# Nanobody design against a Telluria helix-turn-helix protein

The target is a helix-turn-helix domain-containing protein from the Telluria group.

Target sequence: MEQNIPLVFGKVLRKLRLAAGLTQEELGFAADLQRKYISLLELGTQQPTLTSIVKLSVALKMRPGRILDMMDERELPAERDVGQ

Starting nanobody, numbered sequentially along the chain: EVQLVESGGGLVQPGGSLRLSCAASGSIFNVLIMAWYRQAPGKGRELVAGILDDGRLHYADSVKGRFTISRDNAKNTLYLQMNSLRPEDTAVYYCAFLQYRRGSPSVIKYWGQGTLVTVSS

Computed backbone of the complex, before any changes:
Amino acid sequence: MEQNIPLVFGKVLRKLRLAAGLTQEELGFAADLQRKYISLLELGTQQPTLTSIVKLSVALKMRPGRILDMMDERELPAERDVGQ
Amino acid sequence: EVQLVESGGGLVQPGGSLRLSCAASGSIFNVLIMAWYRQAPGKGRELVAGILDDGRLHYADSVKGRFTISRDNAKNTLYLQMNSLRPEDTAVYYCAFLQYRRGSPSVIKYWGQGTLVTVSS
Repeated sequence: MEQNIPLVFGKVLRKLRLAAGLTQEELGFAADLQRKYISLLELGTQQPTLTSIVKLSVALKMRPGRILDMMDERELPAERDVGQ
Repeated sequence: EVQLVESGGGLVQPGGSLRLSCAASGSIFNVLIMAWYRQAPGKGRELVAGILDDGRLHYADSVKGRFTISRDNAKNTLYLQMNSLRPEDTAVYYCAFLQYRRGSPSVIKYWGQGTLVTVSS
């Protein structure tokens, strides 16, 4: 696993936020976090707390563990379709 | 699909008050945020105040203590009480409902056509 946890988390968070169709301010509002904090997380300049990960997961309608799984998947070889 | 119609805008002197209303109709379900946004000439649209699906309220720092957002569930109407108005509050105010798409974590934003608020001497 790459040692740069804040950078990898920020990339996953930005991807999830954009897929949800939310601005940083809207996500911050939904997660009860400041927009500036969302921006710092996405830039990878700050590591999220466990509480922040839980709040973000609720706002994005996913389990907190799924976000962490996506960080690992980003560093794994790409999955291949097998017969389909 | 959701239809939103704003009303209550107008010309008001600094220090004055206005009450904006937003009548909502259509397929209203899985609402994440019911909110007021505003857009001043030459600027982007900004979130002014919102109500979350769990009832929590949010206000932009520039309007805290002066604006109050509320909803009448029986009438599907969203309100914005604006007190102590300043010239900087001049903008087109938009009602918005941010709803989750059916079976998806993605959000559709429904917008009204806007109502103009002008704060000037």

All structures and binding effects described here are computed predictions rather than measurements.

## CDR2 and neighboring contacts

The first design combines Ile51Trp, Arg56Met and Tyr100Glu. In the starting binder, CDR2 residue Ile51 grazes target Phe29, while Arg56 forms a salt bridge with target Asp32 and a hydrogen bond to the backbone of target Ala30. In CDR3, Tyr100 bonds to the target's Ala59 backbone and rests against its Lys61. Predicted binding is far weaker, with no reliable bound arrangement. Lost polar contacts may contribute, but the changes cannot be judged separately. The starting nanobody remains the current lead, on which new designs are built.

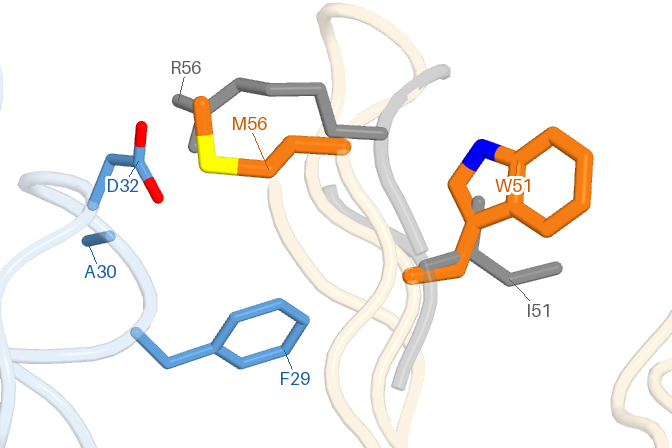
Arg56Met and Ile51Trp are overlaid on the earlier pose near target Phe29, Ala30 and Asp32, with old side chains gray, new ones orange and target residues blue. In every panel, a dashed line is a polar contact in that particular model; a bond that most other predictions lack is treated as absent in the text.

Leu52Pro, Leu57Thr and Lys109Tyr come next. In CDR2, Leu52 lies against target Phe29 and Ala30, and Leu57 brushes that phenylalanine. CDR3 residue Lys109 makes a salt bridge with target Glu26. The result is a large predicted loss. Pro52 retains only Ala30, Thr57 has no lasting contact, and binder Ile33 shifts from Phe29 to Glu26. Tyr109 hydrogen-bonds to Glu26 and the target's Gly21 backbone, which may be too little to offset a lost charge pair and poorer coverage of Phe29.

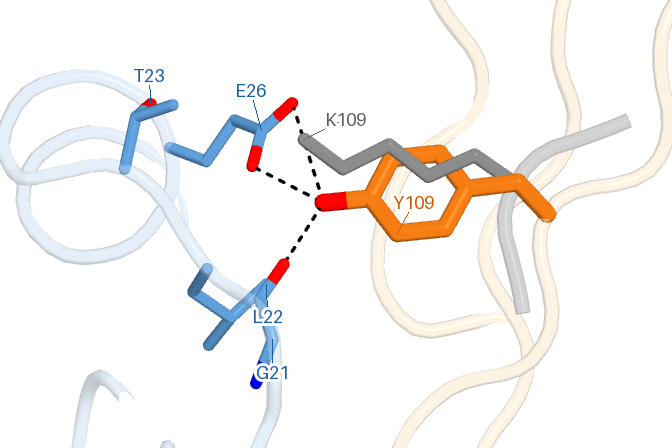
Lys109Tyr is shown with target Gly21, Leu22, Thr23 and Glu26.

Arg56Phe alone replaces the arginine that engages target Ala30 and Asp32. This design is predicted to bind much more weakly. The new ring sits against target Phe29 and Asp32 but can supply neither the hydrogen bond nor the salt bridge, suggesting that this site needs polar interactions more than aromatic packing.

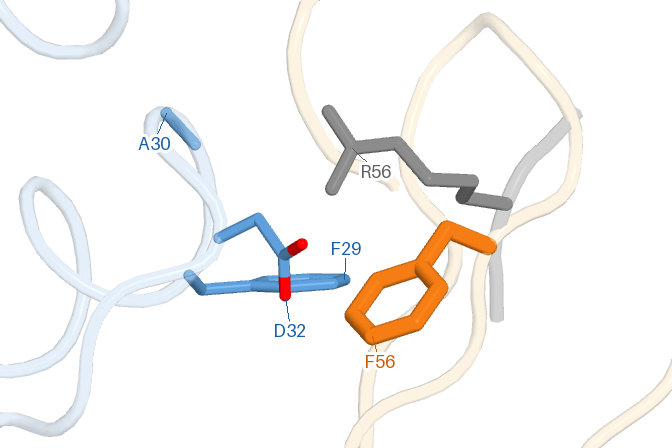
Arg56Phe appears beside target Phe29, Ala30 and Asp32.

Leu32Tyr, Gly50Tyr and Leu57Gly alter a CDR1 leucine that touches target Ala30 and two CDR2 residues at the fringe of target Phe29. A large predicted loss follows, and the model cannot place the binder with confidence. The bulky tyrosines might crowd the target helix, or the new glycine might loosen CDR2.

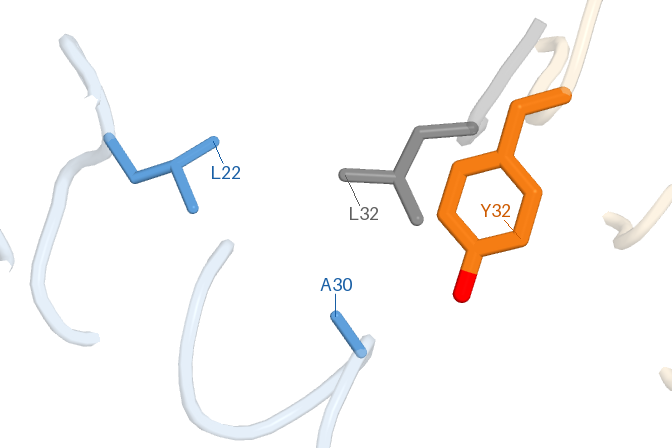
Leu32Tyr is overlaid on the earlier pose near target Leu22 and Ala30.

Another design carries Arg56Tyr, Pro105Gln and Lys109Tyr. Arg56 and Lys109 pair with target Asp32 and Glu26, respectively, while Pro105 in CDR3 skims target Ala20, Leu60 and Lys61. It is predicted to bind far worse and yields no dependable complex. Removing the positive partners of both acidic residues is a plausible cause.

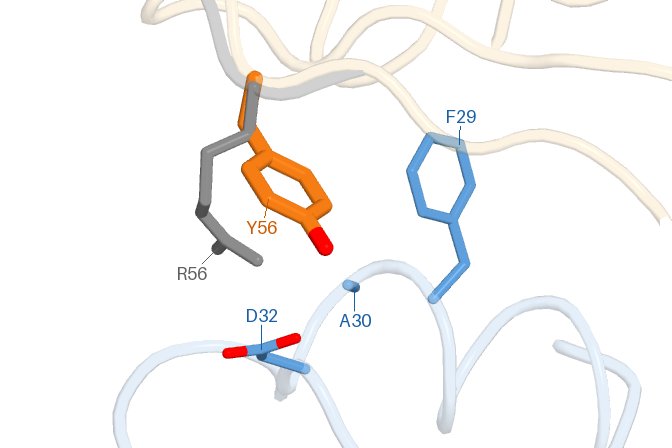
Arg56Tyr is superposed on the earlier pose beside target Phe29, Ala30 and Asp32.

## CDR3 and its partner loops

Leu57Ala, Tyr100Leu and Pro105Ile replace the tyrosine that meets target Ala59 and Lys61, along with two glancing contacts, Leu57 at target Phe29 and Pro105 near target Ala20. Predicted binding is much weaker, and the new contacts are uncertain. Leucine has no hydroxyl to offer the Ala59 backbone, which could account for part of the loss.

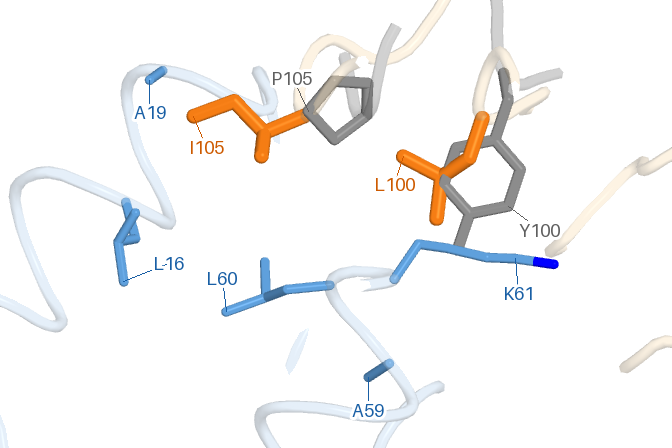
Pro105Ile and Tyr100Leu are shown with target Leu16, Ala19, Ala59, Leu60 and Lys61.

Gly50Ile, Tyr100Trp and Val107Pro are made together. Gly50 lies at the edge of target Phe29, and Tyr100 engages target Ala59 and Lys61. Val107 touches target Leu22 and shares a backbone-to-backbone hydrogen bond with target Ala20. The predicted loss is large, leaving no trustworthy pose. Proline lacks a backbone NH and may disrupt the pairing with Ala20, though added bulk at the other positions could also matter.

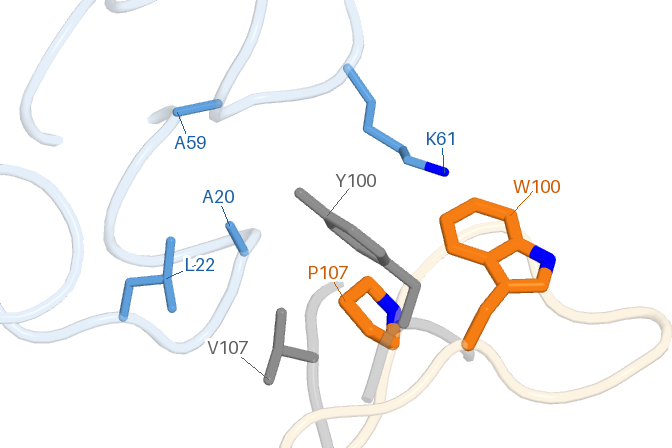
Val107Pro and Tyr100Trp are overlaid on the earlier pose near target Ala20, Leu22, Ala59 and Lys61.

Ile33Met in CDR1 joins Leu98Lys and Ser106Trp in CDR3. The original residues contact target Phe29, Glu26 and Ala20, respectively. The combination is predicted to bind far more weakly, and its placement is unresolved. Although lysine near glutamate looks attractive, partly burying a charge can be costly, and the tryptophan may lack room.

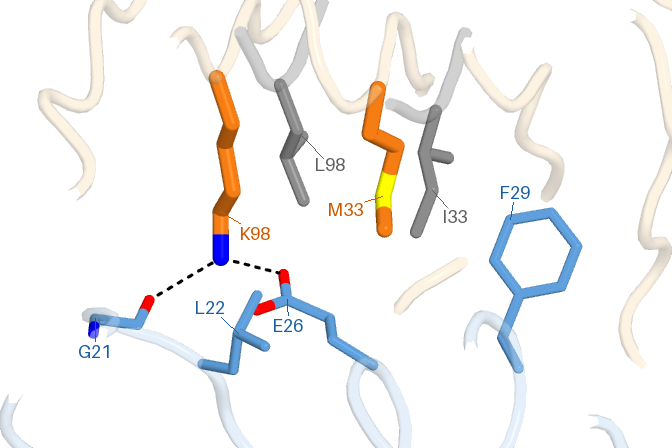
Leu98Lys and Ile33Met appear with target Gly21, Leu22, Glu26 and Phe29.

## The loops facing target Glu26, Phe29 and Ala30

Leu52Ala, His58Lys and Ile108Pro change two CDR2 residues that lean on target Phe29, plus a CDR3 residue with no persistent contact. Predicted binding is far weaker. No reliable structure emerges, but stripping packing from around the phenylalanine is a reasonable explanation.

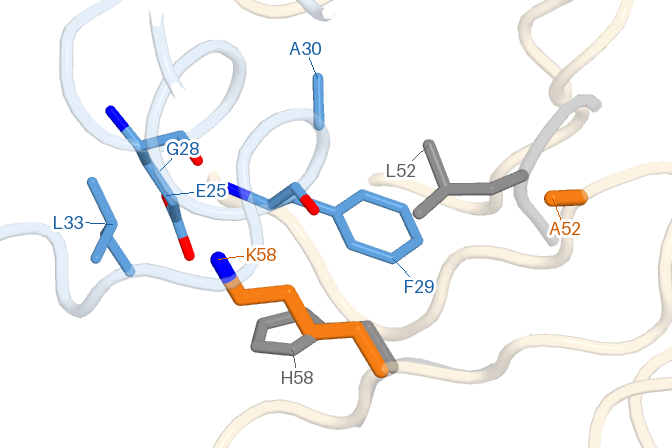
His58Lys and Leu52Ala are superposed on the earlier pose near target Glu25, Phe29 and Ala30.

Leu52Phe, Leu98Ala and Lys109Arg affect the leucine over target Phe29 and Ala30, and the leucine and lysine that meet target Glu26. This brings a large predicted loss, without a credible docking arrangement. Keeping hydrophobic residues hydrophobic and the charge positive is apparently insufficient, so shape probably matters at one or more of these sites.

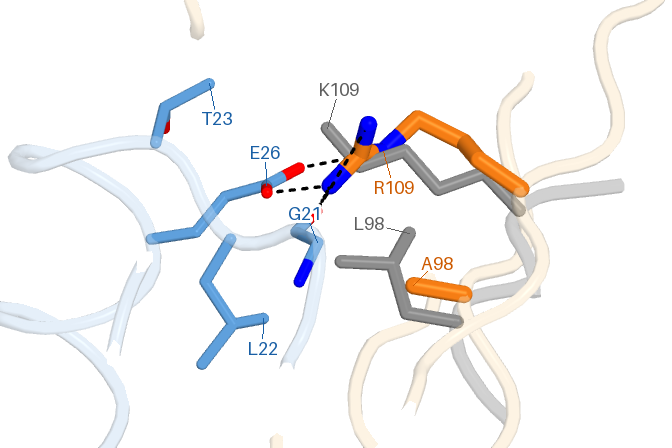
Lys109Arg and Leu98Ala are shown with target Gly21, Leu22, Thr23 and Glu26.

On its own, Leu52Trp enlarges the side chain facing target Phe29 and Ala30. The design is predicted to bind much worse. Its contacts cannot be assigned, but the indole is probably too large for a space that leucine fits.

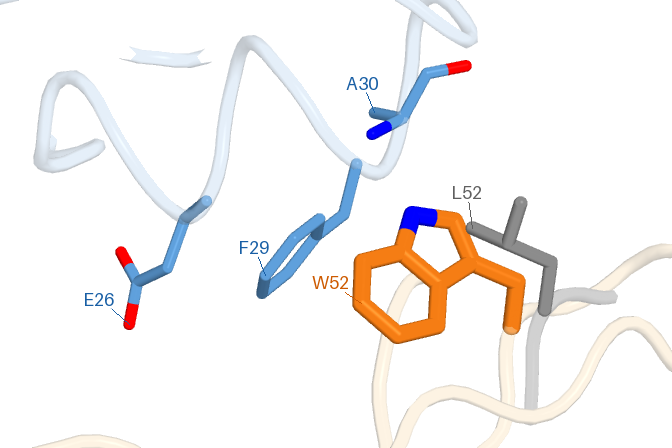
Leu52Trp appears beside target Glu26, Phe29 and Ala30.

Asp54Gly removes a CDR2 side chain that has no sustained contact with the target. Predicted binding is stronger, and this design becomes the current lead. Gly54 makes no lasting contact either, so contacts do not explain the gain. Glycine may ease the loop's turn, or removing a negative charge may help against an acidic target surface.

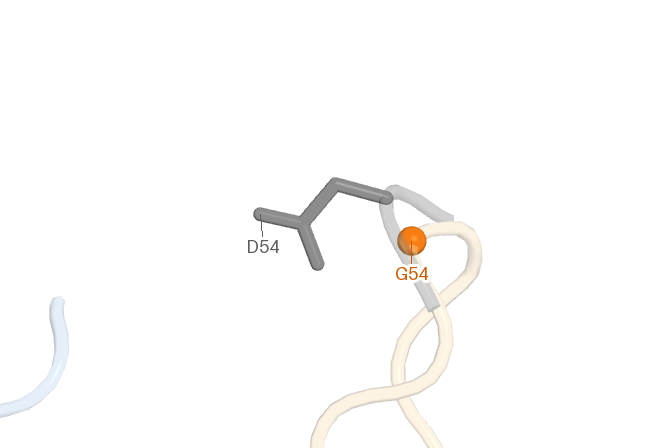
Asp54Gly is shown with no target residue close enough to draw.

## CDR3 and the interface rim

Phe29Ser, Gln99Ile and Val107Ile are added to the current lead. The binder's own Phe29, in CDR1, and Gln99, in CDR3, have no steady target partners, whereas Val107 engages target Ala20 and Leu22. There is a predicted gain, and all three changes carry forward. Ile107 keeps the same backbone bond and packing partner. A better hydrophobic fit or altered loop shape could be responsible, but no single change can take the credit.

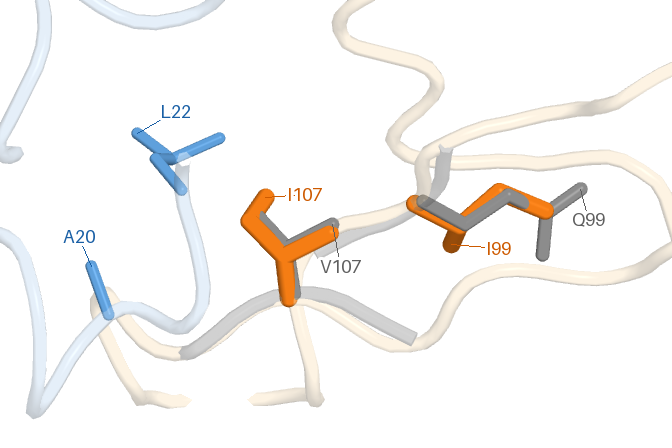
Val107Ile and Gln99Ile are shown with target Ala20 and Leu22.

Val31Ile in CDR1 is combined with Pro105Tyr and Ile108Pro. Of the old residues, only Pro105 reaches the target, lightly touching Ala20, Leu60 and Lys61. The design is predicted to bind far more weakly than the current lead and is dropped. Tyr105 meets target Leu16 and Met62, and binder Tyr37 and Ile107 gain packing, but Tyr100 loses its bond to the target's Ala59 backbone. A shift in CDR3 may cost more than the added contacts return.

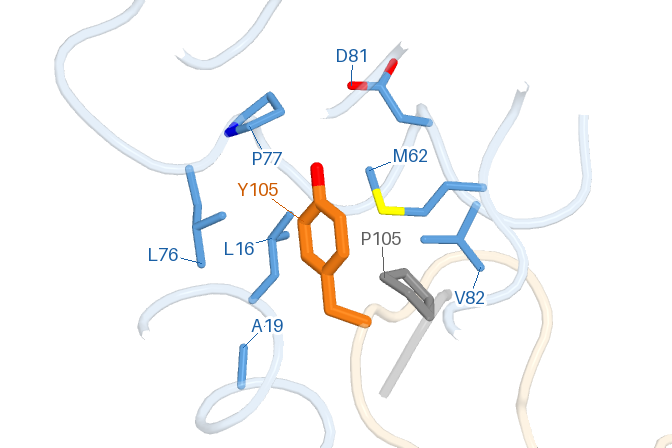
Pro105Tyr is shown near target Leu16, Ala19, Met62, Leu76 and Pro77, with the old binder overlaid on the new pose.

Arg102Pro accompanies Pro105Tyr and Ile108Pro in the next design. Neither Arg102 nor Ile108 holds a target contact, and Pro105 has only its glancing ones. It is predicted to bind more tightly and becomes the current lead. Tyr105 nestles among target Leu16, Ala19, Met62, Leu76, Pro77 and Glu79. Tyr100 keeps its hydrogen bond, and Lys109 adds one to the target's Gly21 backbone. Ile107 trades packing against target Leu22 for Ala20, while Leu98 leaves target Glu26.

The preceding design shares two of these changes, so the contrast lies in adding Arg102Pro, omitting Val31Ile, or both. Pro102 may hold CDR3 in a suitable shape.

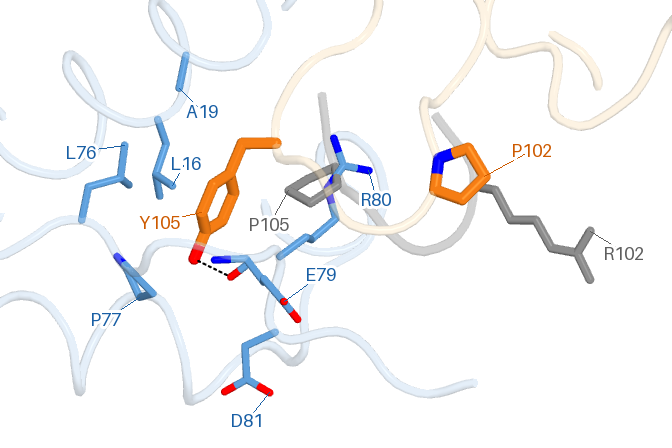
Pro105Tyr and Arg102Pro are shown with target Leu16, Ala19, Leu76, Pro77 and Glu79, with the old binder overlaid on the new pose.

Asn30Gln, Arg56Lys and Ser104Thr span all three loops. Asn30 grazes target Lys61, and Ser104 has no regular partner. In the current lead, Arg56 bonds to the backbone of target Phe29 and Ala30, lies against Phe29 and pairs with Asp32. Predicted binding is weaker, so the changes are not kept. Gln30 gains a hydrogen bond to Lys61, and Thr104 remains unengaged. Lys56 preserves the salt bridge but loses the backbone bonds and Phe29 contact, suggesting that charge supplies only part of arginine's contribution.

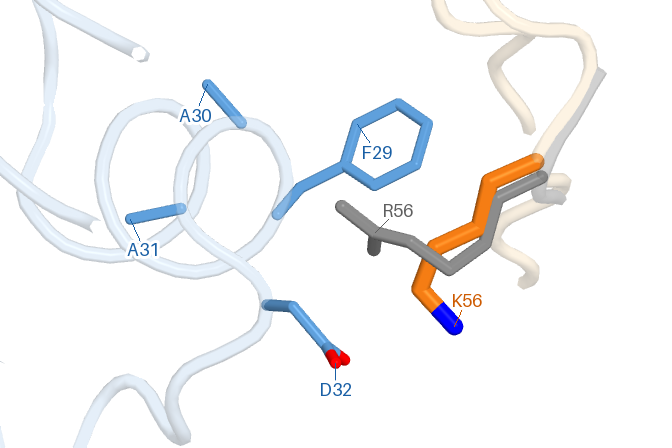
Arg56Lys appears with target Phe29, Ala30, Ala31 and Asp32.

Tyr105Pro restores the original residue where tyrosine touches target Leu16, Ala19, Met62, Leu76, Pro77 and Glu79. Predicted binding is about the same, and the current lead keeps its tyrosine. Pro105 contacts only Ala19, so the ring's broad packing seems to add little net benefit. The earlier predicted gain more likely comes from Pro102, Pro108 or the pair.

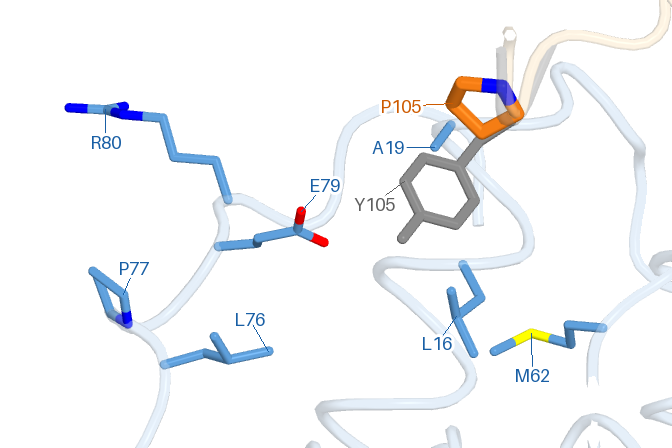
Tyr105Pro is shown among target Leu16, Ala19, Met62, Leu76, Pro77 and Glu79.

Ser104Glu puts a negative charge at a CDR3 position with no stable target contact. Predicted binding is essentially unchanged, and the current lead stands. Glu104 just reaches target Arg80 without forming a salt bridge, perhaps because both side chains are exposed and mobile.

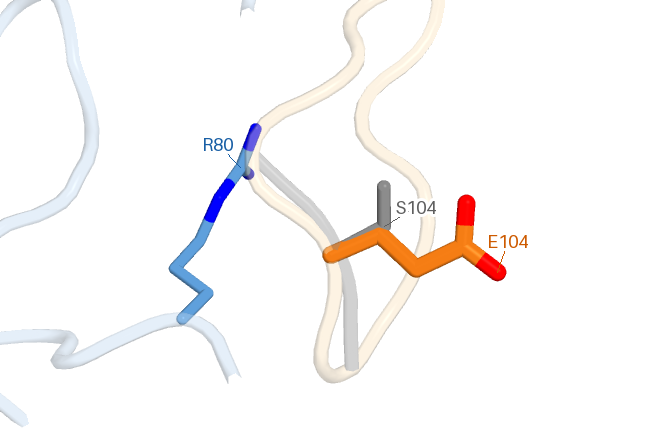
Ser104Glu appears beside target Arg80.

## The whole interface

The best design carries Phe29Ser, Asp54Gly, Gln99Ile, Arg102Pro, Pro105Tyr, Val107Ile and Ile108Pro. It is predicted to bind far better than the starting nanobody, and its interface is modelled with confidence.

Final sequence: EVQLVESGGGLVQPGGSLRLSCAASGSISNVLIMAWYRQAPGKGRELVAGILDGGRLHYADSVKGRFTISRDNAKNTLYLQMNSLRPEDTAVYYCAFLIYRPGSYSIPKYWGQGTLVTVSS

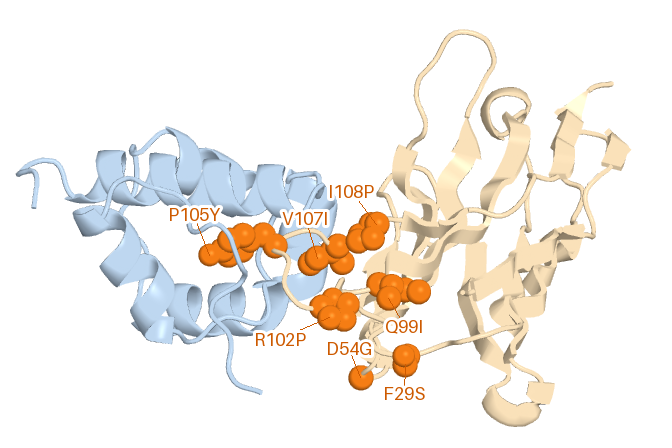
The final complex has the target in pale blue and the binder in pale orange, with side chains that differ from the start as orange spheres.

The predictions favor a close-fitting cover over target Phe29 and Ala30, made of the binder's aliphatic Leu32, Ile33 and Leu52 together with His58. Beside it they favor arginine at binder position 56, where one side chain can pair with target Asp32 and bond to the target backbone. Single changes support Leu52 and Arg56 most directly. Target Glu26 is met by a hydrogen bond from framework Tyr37 and a positive charge from Lys109, while binder Leu47 and His58 meet target Glu25.

In CDR3, the favored arrangement keeps Tyr100 bonded to the target's Ala59 backbone and a branched hydrophobic residue at 107 paired through its backbone with target Ala20. Position 105 accepts tyrosine or proline about equally in the final loop.

The predictions argue against tryptophan at 52 and against replacing Arg56. Less directly, since the changes come in groups, they disfavor bulk at 50, proline at 107, and replacing Leu98, Tyr100 or Lys109. Every predicted gain includes a change outside the steady contacts, such as glycine at 54 or the prolines at 102 and 108, so the favored approach is to preserve the central contacts and adjust the loops that present them.